The starting design is a 124-residue nanobody that sits with its CDR2 and CDR3 against a mostly helical face of ribosomal protein uL22 from Fokinia. Every pose and every effect on binding described here comes from a structure prediction, with nothing measured.

Target sequence: MQNKIAVAKSAPIKTSAFKASLVLSLVRGLDVHAALLQLQFSRKKIAYDVHKLVRSAIANAEHNCNMDVDRLYISKILVNHAFYLKRFMPRAKGRANRIMKPFSRICLELSERQI

Starting nanobody, numbered sequentially rather than by an antibody scheme: QVQLQESGGGLEQAGDSLRLSCAASGLPASTYSSGWFRQAPGKEREFVAYISASSGRTYYTNSVKGRFTISRDNAKNTVYLQMNSLKPEDTAVYYCARKRSGSYIIFEEYYHYWGQGTQVTVSS

Backbone model:
């Protein structure tokens, strides 16, 4: 019997993989409704991006996979480094600072709970 | 004709309990998921509780978790909100609402059927 899954992948998000993984640990394995409630009240900036990604995965599950949203849970989350955005800013005369801004990708999977 | 009617509101003291009922004609509670929302004076209507038609799972906003319990009686097509340990902050007009099963349980725009509301007032 093939279990349905719904997948959503984010665009690159301005965050380190480590910072993202801390927020994601809070929602891994939760029912989608519980996860959205937790993300709604989080003060972390990344929680907004994760909330959008979960909503995208739910829409995919509902419209493309005909899954029952009330049975969906977050079965898998992966975070990978995407790239750095390099910046140079003049600071002192004749000197520039290099600033590295990390970006990460998040992929999550939704599964239905079985009876 | 689809109608939702809340009942059971009233004036209570802090720490008391109250049970709200939402009876419906049409929209079987076994197939339409139900939510409770509330609107305090001068505030936007906010999510309180949800019960899934298909799974029976319940979800609550943080401020009522552990104090409020949503339940249903499918034979009576009625959804209940048991409100224990009432606080003055719970003072609001309480609305029941129903939607087809689906996403976005906290967003009122996804609920297609609404009751008229019942006033709950909690004094200190």
């Amino acid at each position: 019997m093939q279990n349905k899954i719904a997948v959503a992948k984010s665009a690159p998000i301005k965050t380190s993989a480590f910072k993202a993984s801390l927020v994601l640990s809070l929602v891994r394995g939760l029912d989608v409704h519980a996860a959205l409630l937790q993300l709604q009240f989080s003060r972390k900036k990344i929680a907004y991006d994760v909330h959008k990604l979960v909503r995208s995965a739910i829409a995919n599950a509902e419209h493309n996979c005909n899954m029952d949203v009330d049975r969906l849970y977050i079965s898998k989350i992966l975070v990978n480094h995407a790239f750095y955005l390099k910046r140079f800013m003049p600071r002192a005369k004749g000197r520039a600072n290099r600033i590295m801004k990390p970006f990460s990708r998040i992929c999550l999977e939704l599964s239905e709970r079985q009876i | 004709q689809v109608q939702l009617q809340e009942s059971g509101g009233g004036l209570e003291q802090a720490g008391d309990s109250l049970r709200l009922s939402c009876a419906a004609s049409g929209l079987p509670a076994s197939t339409y998921s139900s939510g409770w929302f509330r609107q305090a004076p001068g505030k936007e209507r906010e999510f309180v509780a949800y019960i899934s038609a298909s799974s029976g799972r319940t979800y609550y906003t943080n401020s009522v978790k552990g104090r409020f319990t949503i339940s249903r009686d499918n034979a009576k097509n009625t959804v209940y909100l048991q409100m224990n340990s009432l606080k003055p902050e719970d003072t609001a007009v309480y609305y029941c609402a129903r939607k087809r099963s689906g996403s976005y349980i906290i967003f009122e725009e996804y609920y297609h059927y609404w009751g008229q509301g019942t006033q709950v007032t909690v004094s200190s």

The binder's S33 (CDR1), Y50 and S52 (CDR2), and S101 (CDR3) all hydrogen bond to target D70. Also in CDR2, S54 bonds to target D68, while R57 and Y59 engage target D31. CDR3 lies across the helices, and framework residues F47 and N62 rest on target L37 and F41. Each candidate is built on the parent, meaning the best design so far, and compared with it.

The first candidate is S103R+I106L, in CDR3, where S103 touches target I58 and I106 touches target L37 and Q40. It outperforms the start in silico and becomes the parent. R103 lies along target I58 and A59 and forms a salt bridge with E62, while L106 adds target L36. The long arginine plausibly supplies both packing and charge pairing, though the gain belongs to the two substitutions together.

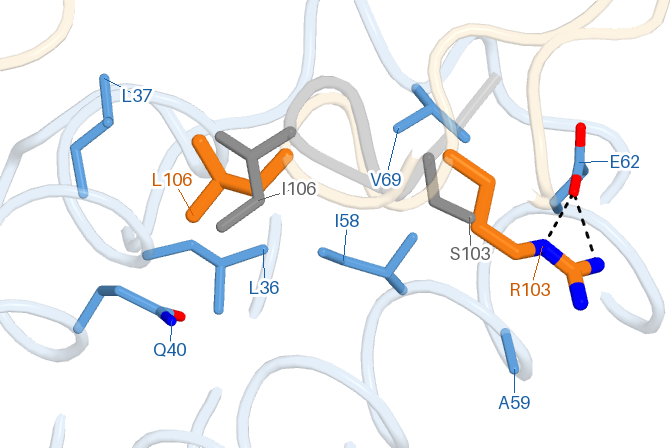
S103R+I106L beside target L36, L37, I58, A59 and E62, with old side chains gray, new ones orange and target residues blue. Here and below, any dashes link polar atoms that lie close in one sampled model; the discussion ignores those that don't recur across predictions.

S101I+G102D+Y104R also lies in CDR3. In the parent, S101 hydrogen bonds to target E62 and the G102 backbone to target H33, while Y104 lies on target R55 and I58 and bonds to the R55 backbone. The calculation strongly disfavors it and finds no reliable pose. An aspartate near an acidic loop and an arginine facing another arginine are both suspects.

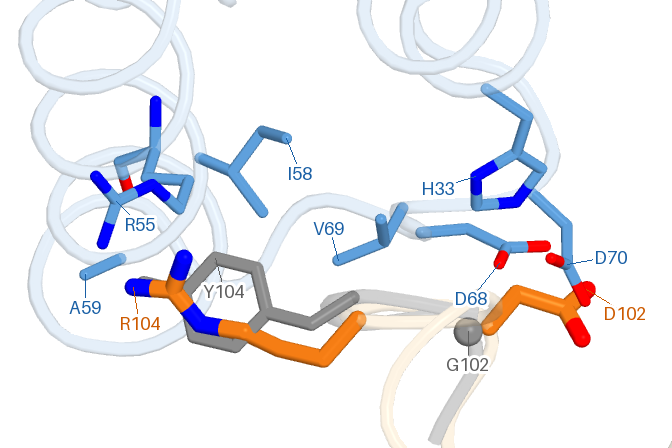
G102D and Y104R laid onto the parent's pose, near target H33, R55, I58 and D70.

S54L+I105V replaces the CDR2 serine bonded to target D68 and the CDR3 isoleucine resting on target H33. Predicted binding is much weaker, and the pose is uncertain. Leucine cannot donate the serine's hydrogen bond, which seems a likelier cause than the modest trim at 105.

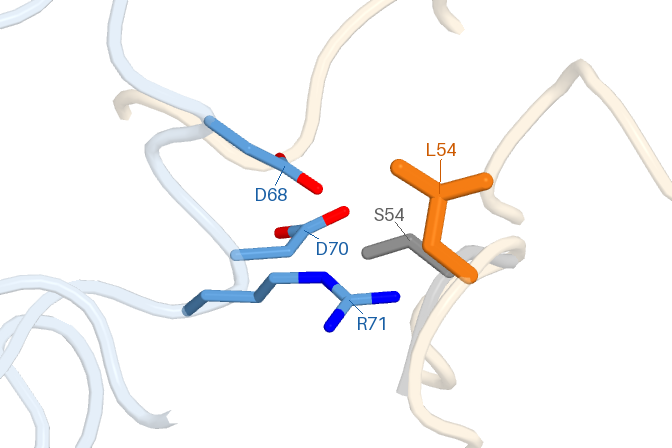
S54L laid onto the parent's pose, near target D68, D70 and R71.

In S30R+R103S+F107Y, S30 of CDR1 has no stable contact, R103 holds the salt bridge to target E62, and F107 of CDR3 grazes target Q40, H51 and R55. This candidate underperforms in silico. R30 finds no partner, Y107 only brushes target Q40, and S103 keeps just target I58. Losing the arginine's reach is the simplest reading.

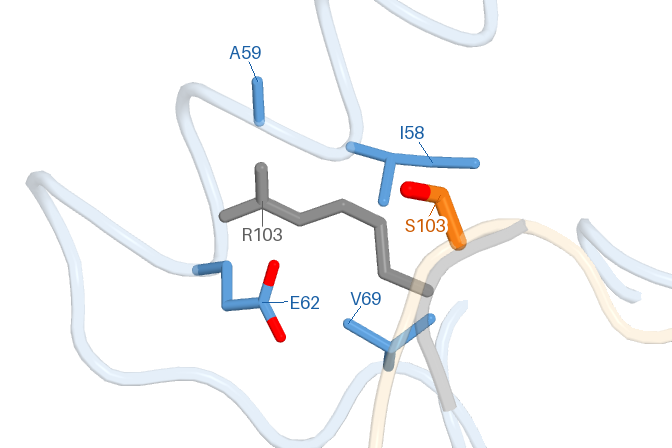
R103S with target I58, A59, E62 and V69.

S55T+I105A changes a CDR2 serine that skims target D70, along with the isoleucine on target H33. Predicted binding is about the same, so the parent stays. T55 packs against target D70 and R71, A105 still touches H33, and Y104 gains target L36. However, R103 leaves target I58 and A59, and Y104 loses its backbone partner, so gains and losses may cancel.

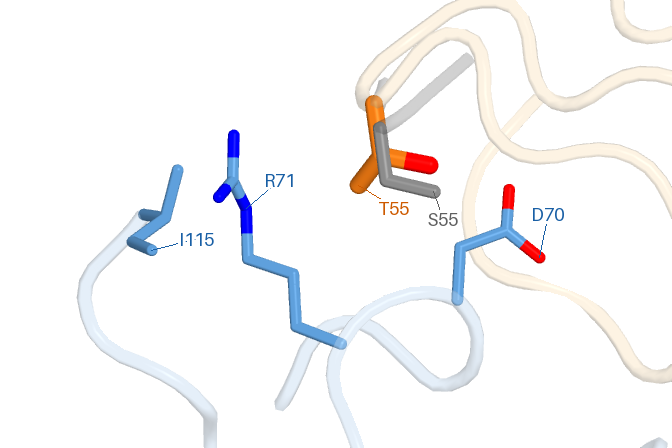
S55T with target D70, R71 and I115.

T31R+S55T pairs the same CDR2 substitution with one at T31, a CDR1 residue with no lasting contact. The calculation has no real preference between this and the parent. R31 engages nothing, and T55 again meets target D70 and R71, suggesting that this extra packing is worth little by itself.

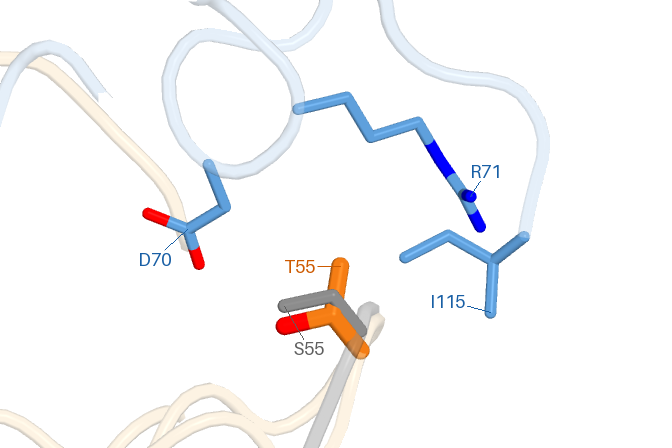
S55T near target D70 and R71.

A29S+S55T+K99I again replaces the serine skimming target D70, this time with A29 in CDR1 and K99 in CDR3, neither of which holds on to the target. The calculation favors it, and all three substitutions carry forward. T55 packs as before, while S29 and I99 make no stable contact. Since S55T has twice appeared in neutral candidates, the other two may act through loop shape, but the contacts do not explain the gain.

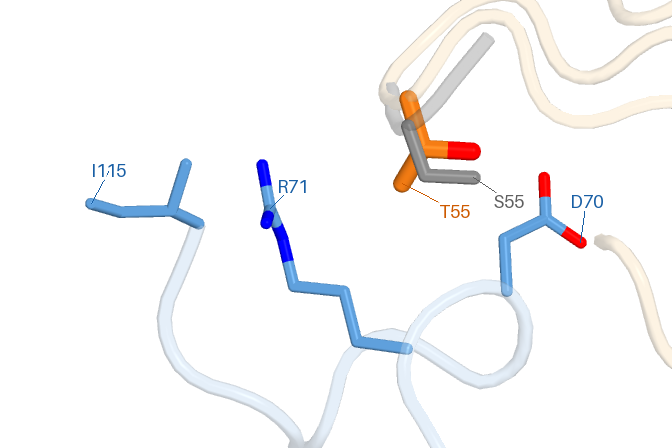
S55T alongside target D70, R71 and I115.

S54V+R103D alters the hydrogen bond donor to target D68 and the arginine paired with target E62. It underperforms badly in silico, with no trustworthy pose. Valine has no hydroxyl, and aspartate would put a negative charge beside the target's glutamate. Either could be responsible.

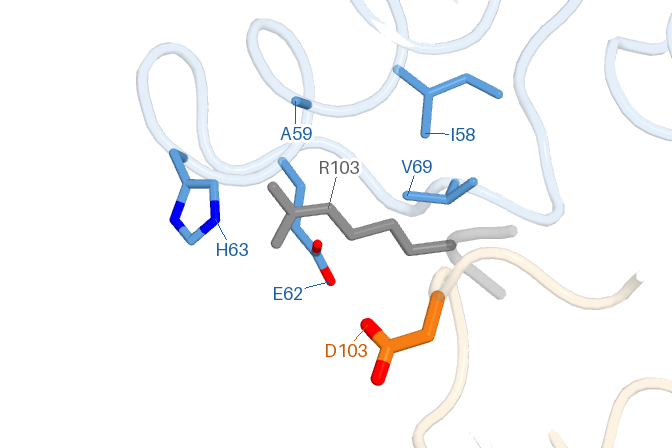
R103D laid onto the parent's pose, near target I58, A59, E62 and H63.

Next is R57K+R103S+L106I. R57 pairs with target D31 while sitting near the like charge of target R113, R103 pairs with target E62, and L106 covers target L36 and L37. Predicted binding is far weaker. K57 keeps its salt bridge, but S103 only grazes the target, I106 trades target L36 for Q40, and S101 loses its bond to target E62. Giving up both links to that glutamate probably accounts for much of the drop.

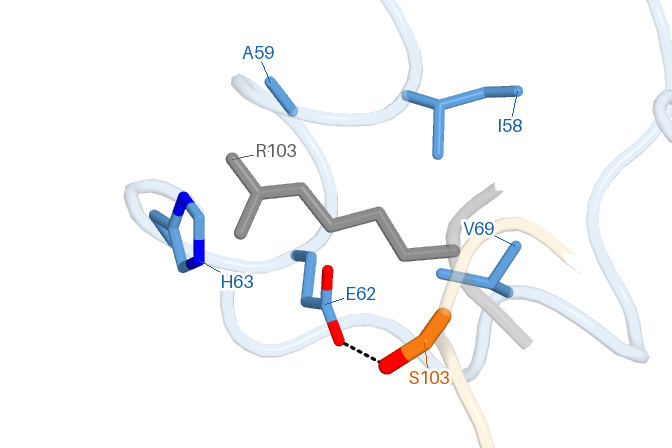
R103S near target I58, A59, E62 and V69.

T55H+Y104H+F107H puts histidine at three packing positions: T55 on target D70 and R71, Y104 on target R55 and I58, and F107 on target H51 and R55. It is heavily disfavored by the calculation, which cannot place it with confidence. Histidine may crowd position 55 or cover less surface than the tyrosine, but the effects cannot be separated.

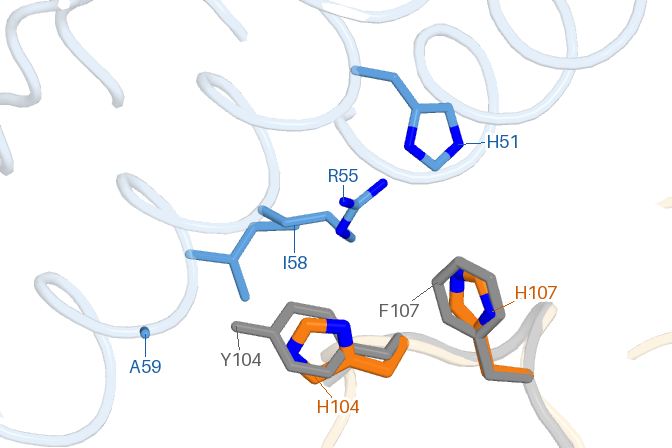
Y104H and F107H laid onto the parent's pose, near target H51, R55 and I58.

S101L+Y104F+L106I removes the hydroxyls that bond to target E62 and to the target R55 backbone, and swaps the leucine on target L36 and L37. Predicted binding is weaker. F104 still lies on target R55 and I58 without the hydrogen bond, L101 makes only glancing contact, and I106 again misses target L36. R103 and F107 also lose packing, so the added hydrophobicity apparently fails to repay what is lost.

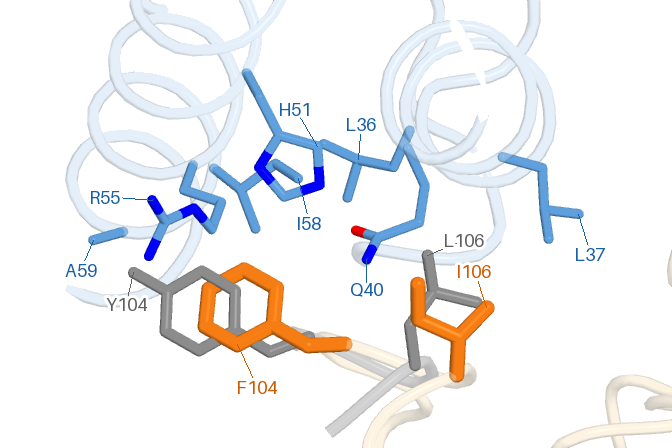
Y104F and L106I with target L36, L37, Q40, R55 and I58.

R57K+R103K+F107K puts lysine in place of the arginines paired with target D31 and E62 and the phenylalanine on target H51 and R55. It comes out level with the parent in silico and is not kept. K57 retains its salt bridge, K103 only brushes target E62 and V69, and K107 has no steady partner. Y104 shifts from target I58 toward L36 and H51, now hydrogen bonding to H51. That may compensate, and it suggests that neither the ring at 107 nor the salt bridge at 103 is indispensable.

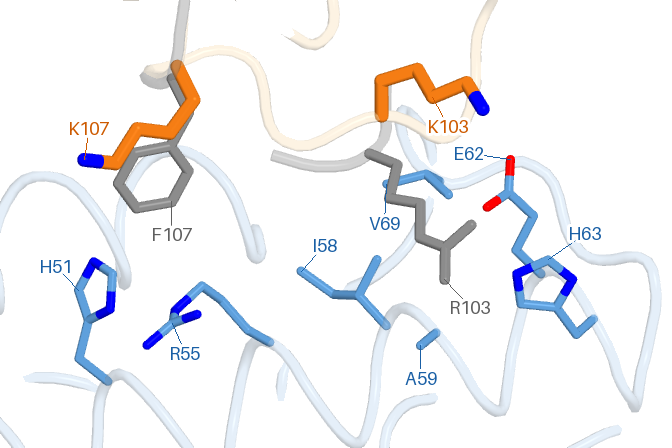
R103K and F107K with target H51, R55, I58 and E62.

I105A+F107G shrinks two CDR3 side chains, one on target H33 and the other on target H51 and R55. It outperforms the parent in silico and takes its place. G107 makes no lasting contact, but the A105 backbone now bonds to target H33, G102 forms a backbone-to-backbone bond with target V69, and Y104 gains target H33 and L36. S101 gives up target E62, and R103 leaves target I58 and A59. Less bulk seems to let the loop reseat and use its main chain. I105A appeared earlier in a neutral candidate, so the gain may need the combination.

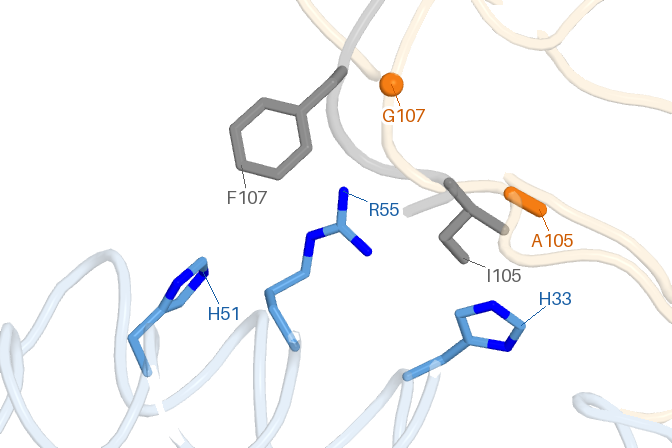
I105A and F107G with target H33, H51 and R55.

In Y59H+S101D, the CDR2 tyrosine bonds to target D31 and packs against D31, H33 and A34, while S101 now just skims target D70. The calculation disfavors this by a wide margin and gives no dependable pose. Histidine probably falls short of the tyrosine's reach, and D101 would bring another carboxylate toward target D70.

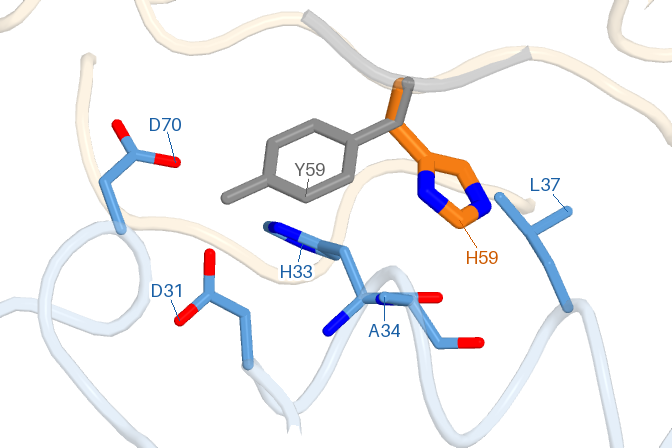
Y59H laid onto the parent's pose, near target D31, H33, A34 and L37.

S52F+Y110R replaces a CDR2 serine bonded to target D70 and a CDR3 tyrosine bonded to target R55. Predicted binding is much weaker. F52 packs on target H33 and D70 but cannot hydrogen bond, and both Y50 and T55 lose packing at that aspartate. R110 forms a salt bridge with target E62, which apparently cannot offset the disturbance of the snug polar cluster.

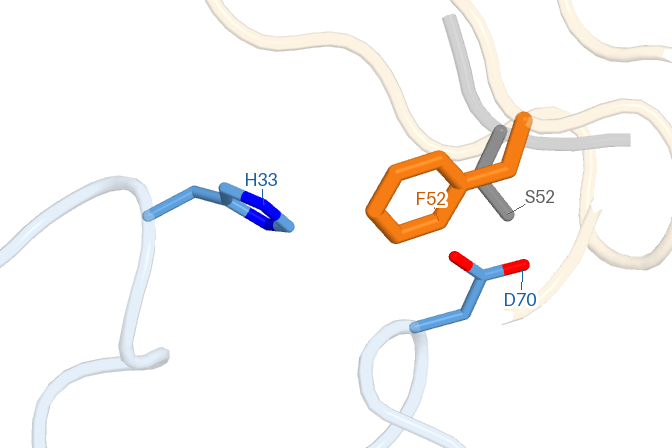
S52F with target H33 and D70.

G102D+Y104D changes the glycine whose backbone bonds to target V69 and D70, and the tyrosine that now spans target H33, L36, R55 and I58 while its backbone bonds to E62. It underperforms severely in silico. D104 and E109 both pair with target R55, but D102 sits against the like charge of target E62, and A105 and L106 lose target H33. The new salt bridges seem a poor trade for aromatic packing and backbone bonds.

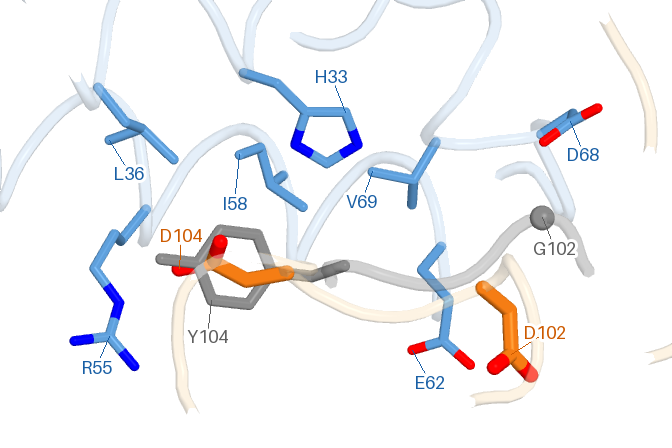
G102D and Y104D with target H33, L36, R55, I58, E62 and V69.

Y50K+T55Y+G102W changes three residues that meet target D70: Y50 by a hydrogen bond and packing, T55 by packing, and G102 through its backbone. The calculation strongly disfavors it, and no convincing pose emerges. Although lysine complements the target's charge, there is probably too little room here for two large new rings.

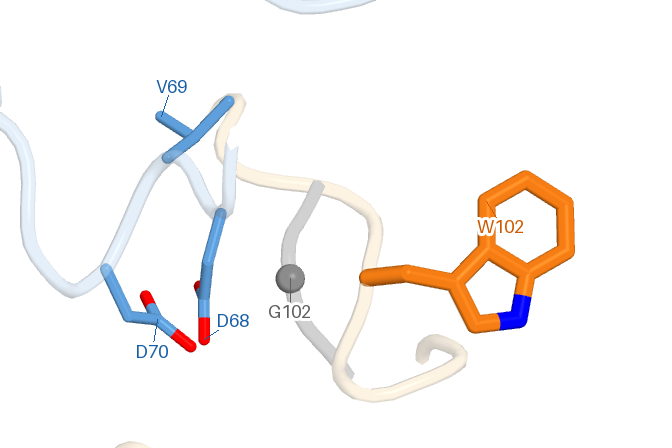
G102W laid onto the parent's pose, near target D68, V69 and D70.

T55S+A105G+L106I alters the threonine on target D70 and R71, the alanine whose backbone bonds to target H33, and the leucine on target H33 and L37. Predicted binding is far weaker. G105 and I106 keep those contacts, but S55 only grazes target D70, and Y104 loses target I58 and E62. The contacts only partly explain so large a drop, and a more flexible CDR3 may contribute.

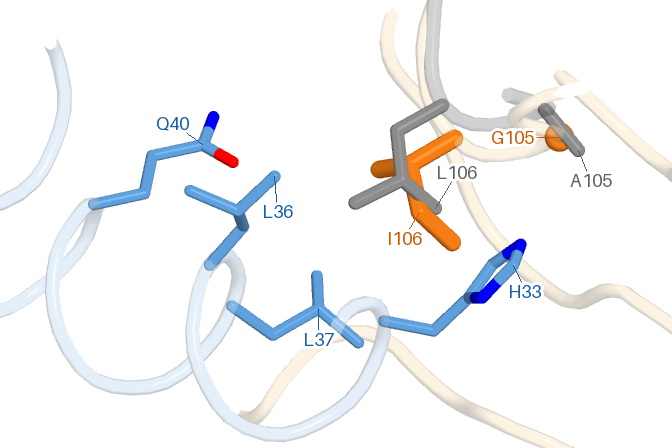
A105G and L106I with target H33, L36, L37 and Q40.

The best design overall is the one produced by I105A+F107G, which carries A29S+S55T+K99I+S103R+I105A+I106L+F107G relative to the start. It far outperforms the starting nanobody in silico, with a confidently predicted interface.

Final nanobody: QVQLQESGGGLEQAGDSLRLSCAASGLPSSTYSSGWFRQAPGKEREFVAYISASTGRTYYTNSVKGRFTISRDNAKNTVYLQMNSLKPEDTAVYYCARIRSGRYALGEEYYHYWGQGTQVTVSS

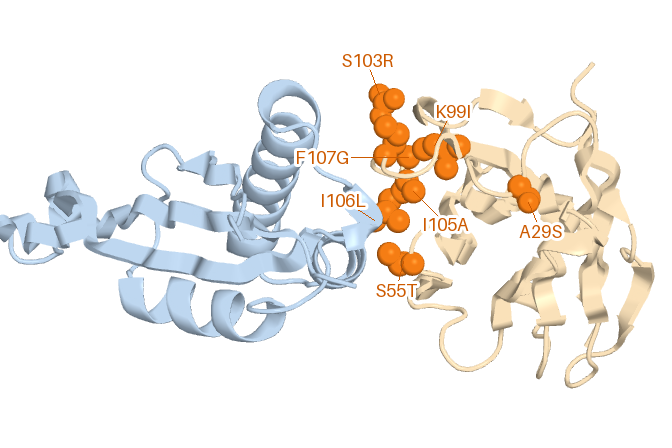
The final complex, with the target pale blue, the binder pale orange and side chains that differ from the start as orange spheres.

For this target, the predictions favor hydroxyl groups around the acidic loop: the binder's Y50 and S52 on target D70, and S54 on target D68, with a compact threonine at 55 alongside. Target D31 is served by Y59 and a positive residue at 57, where lysine also makes the salt bridge. In CDR3, they favor glycine at 102 for backbone bonding, a long basic residue at 103 toward target E62, and tyrosine at 104 across target H33, L36, R55 and I58. Alanine at 105 with glycine at 107 appears to let that loop settle, while L106 and framework F47 cover target L37 and Y110 bonds to target R55.

The predictions argue against acidic residues at binder positions 101 to 104, hydrophobic replacements for S52 or S54, large rings at 55 or 102, and a return to isoleucine at 106. Each was tried only alongside other substitutions, so these are patterns rather than isolated effects.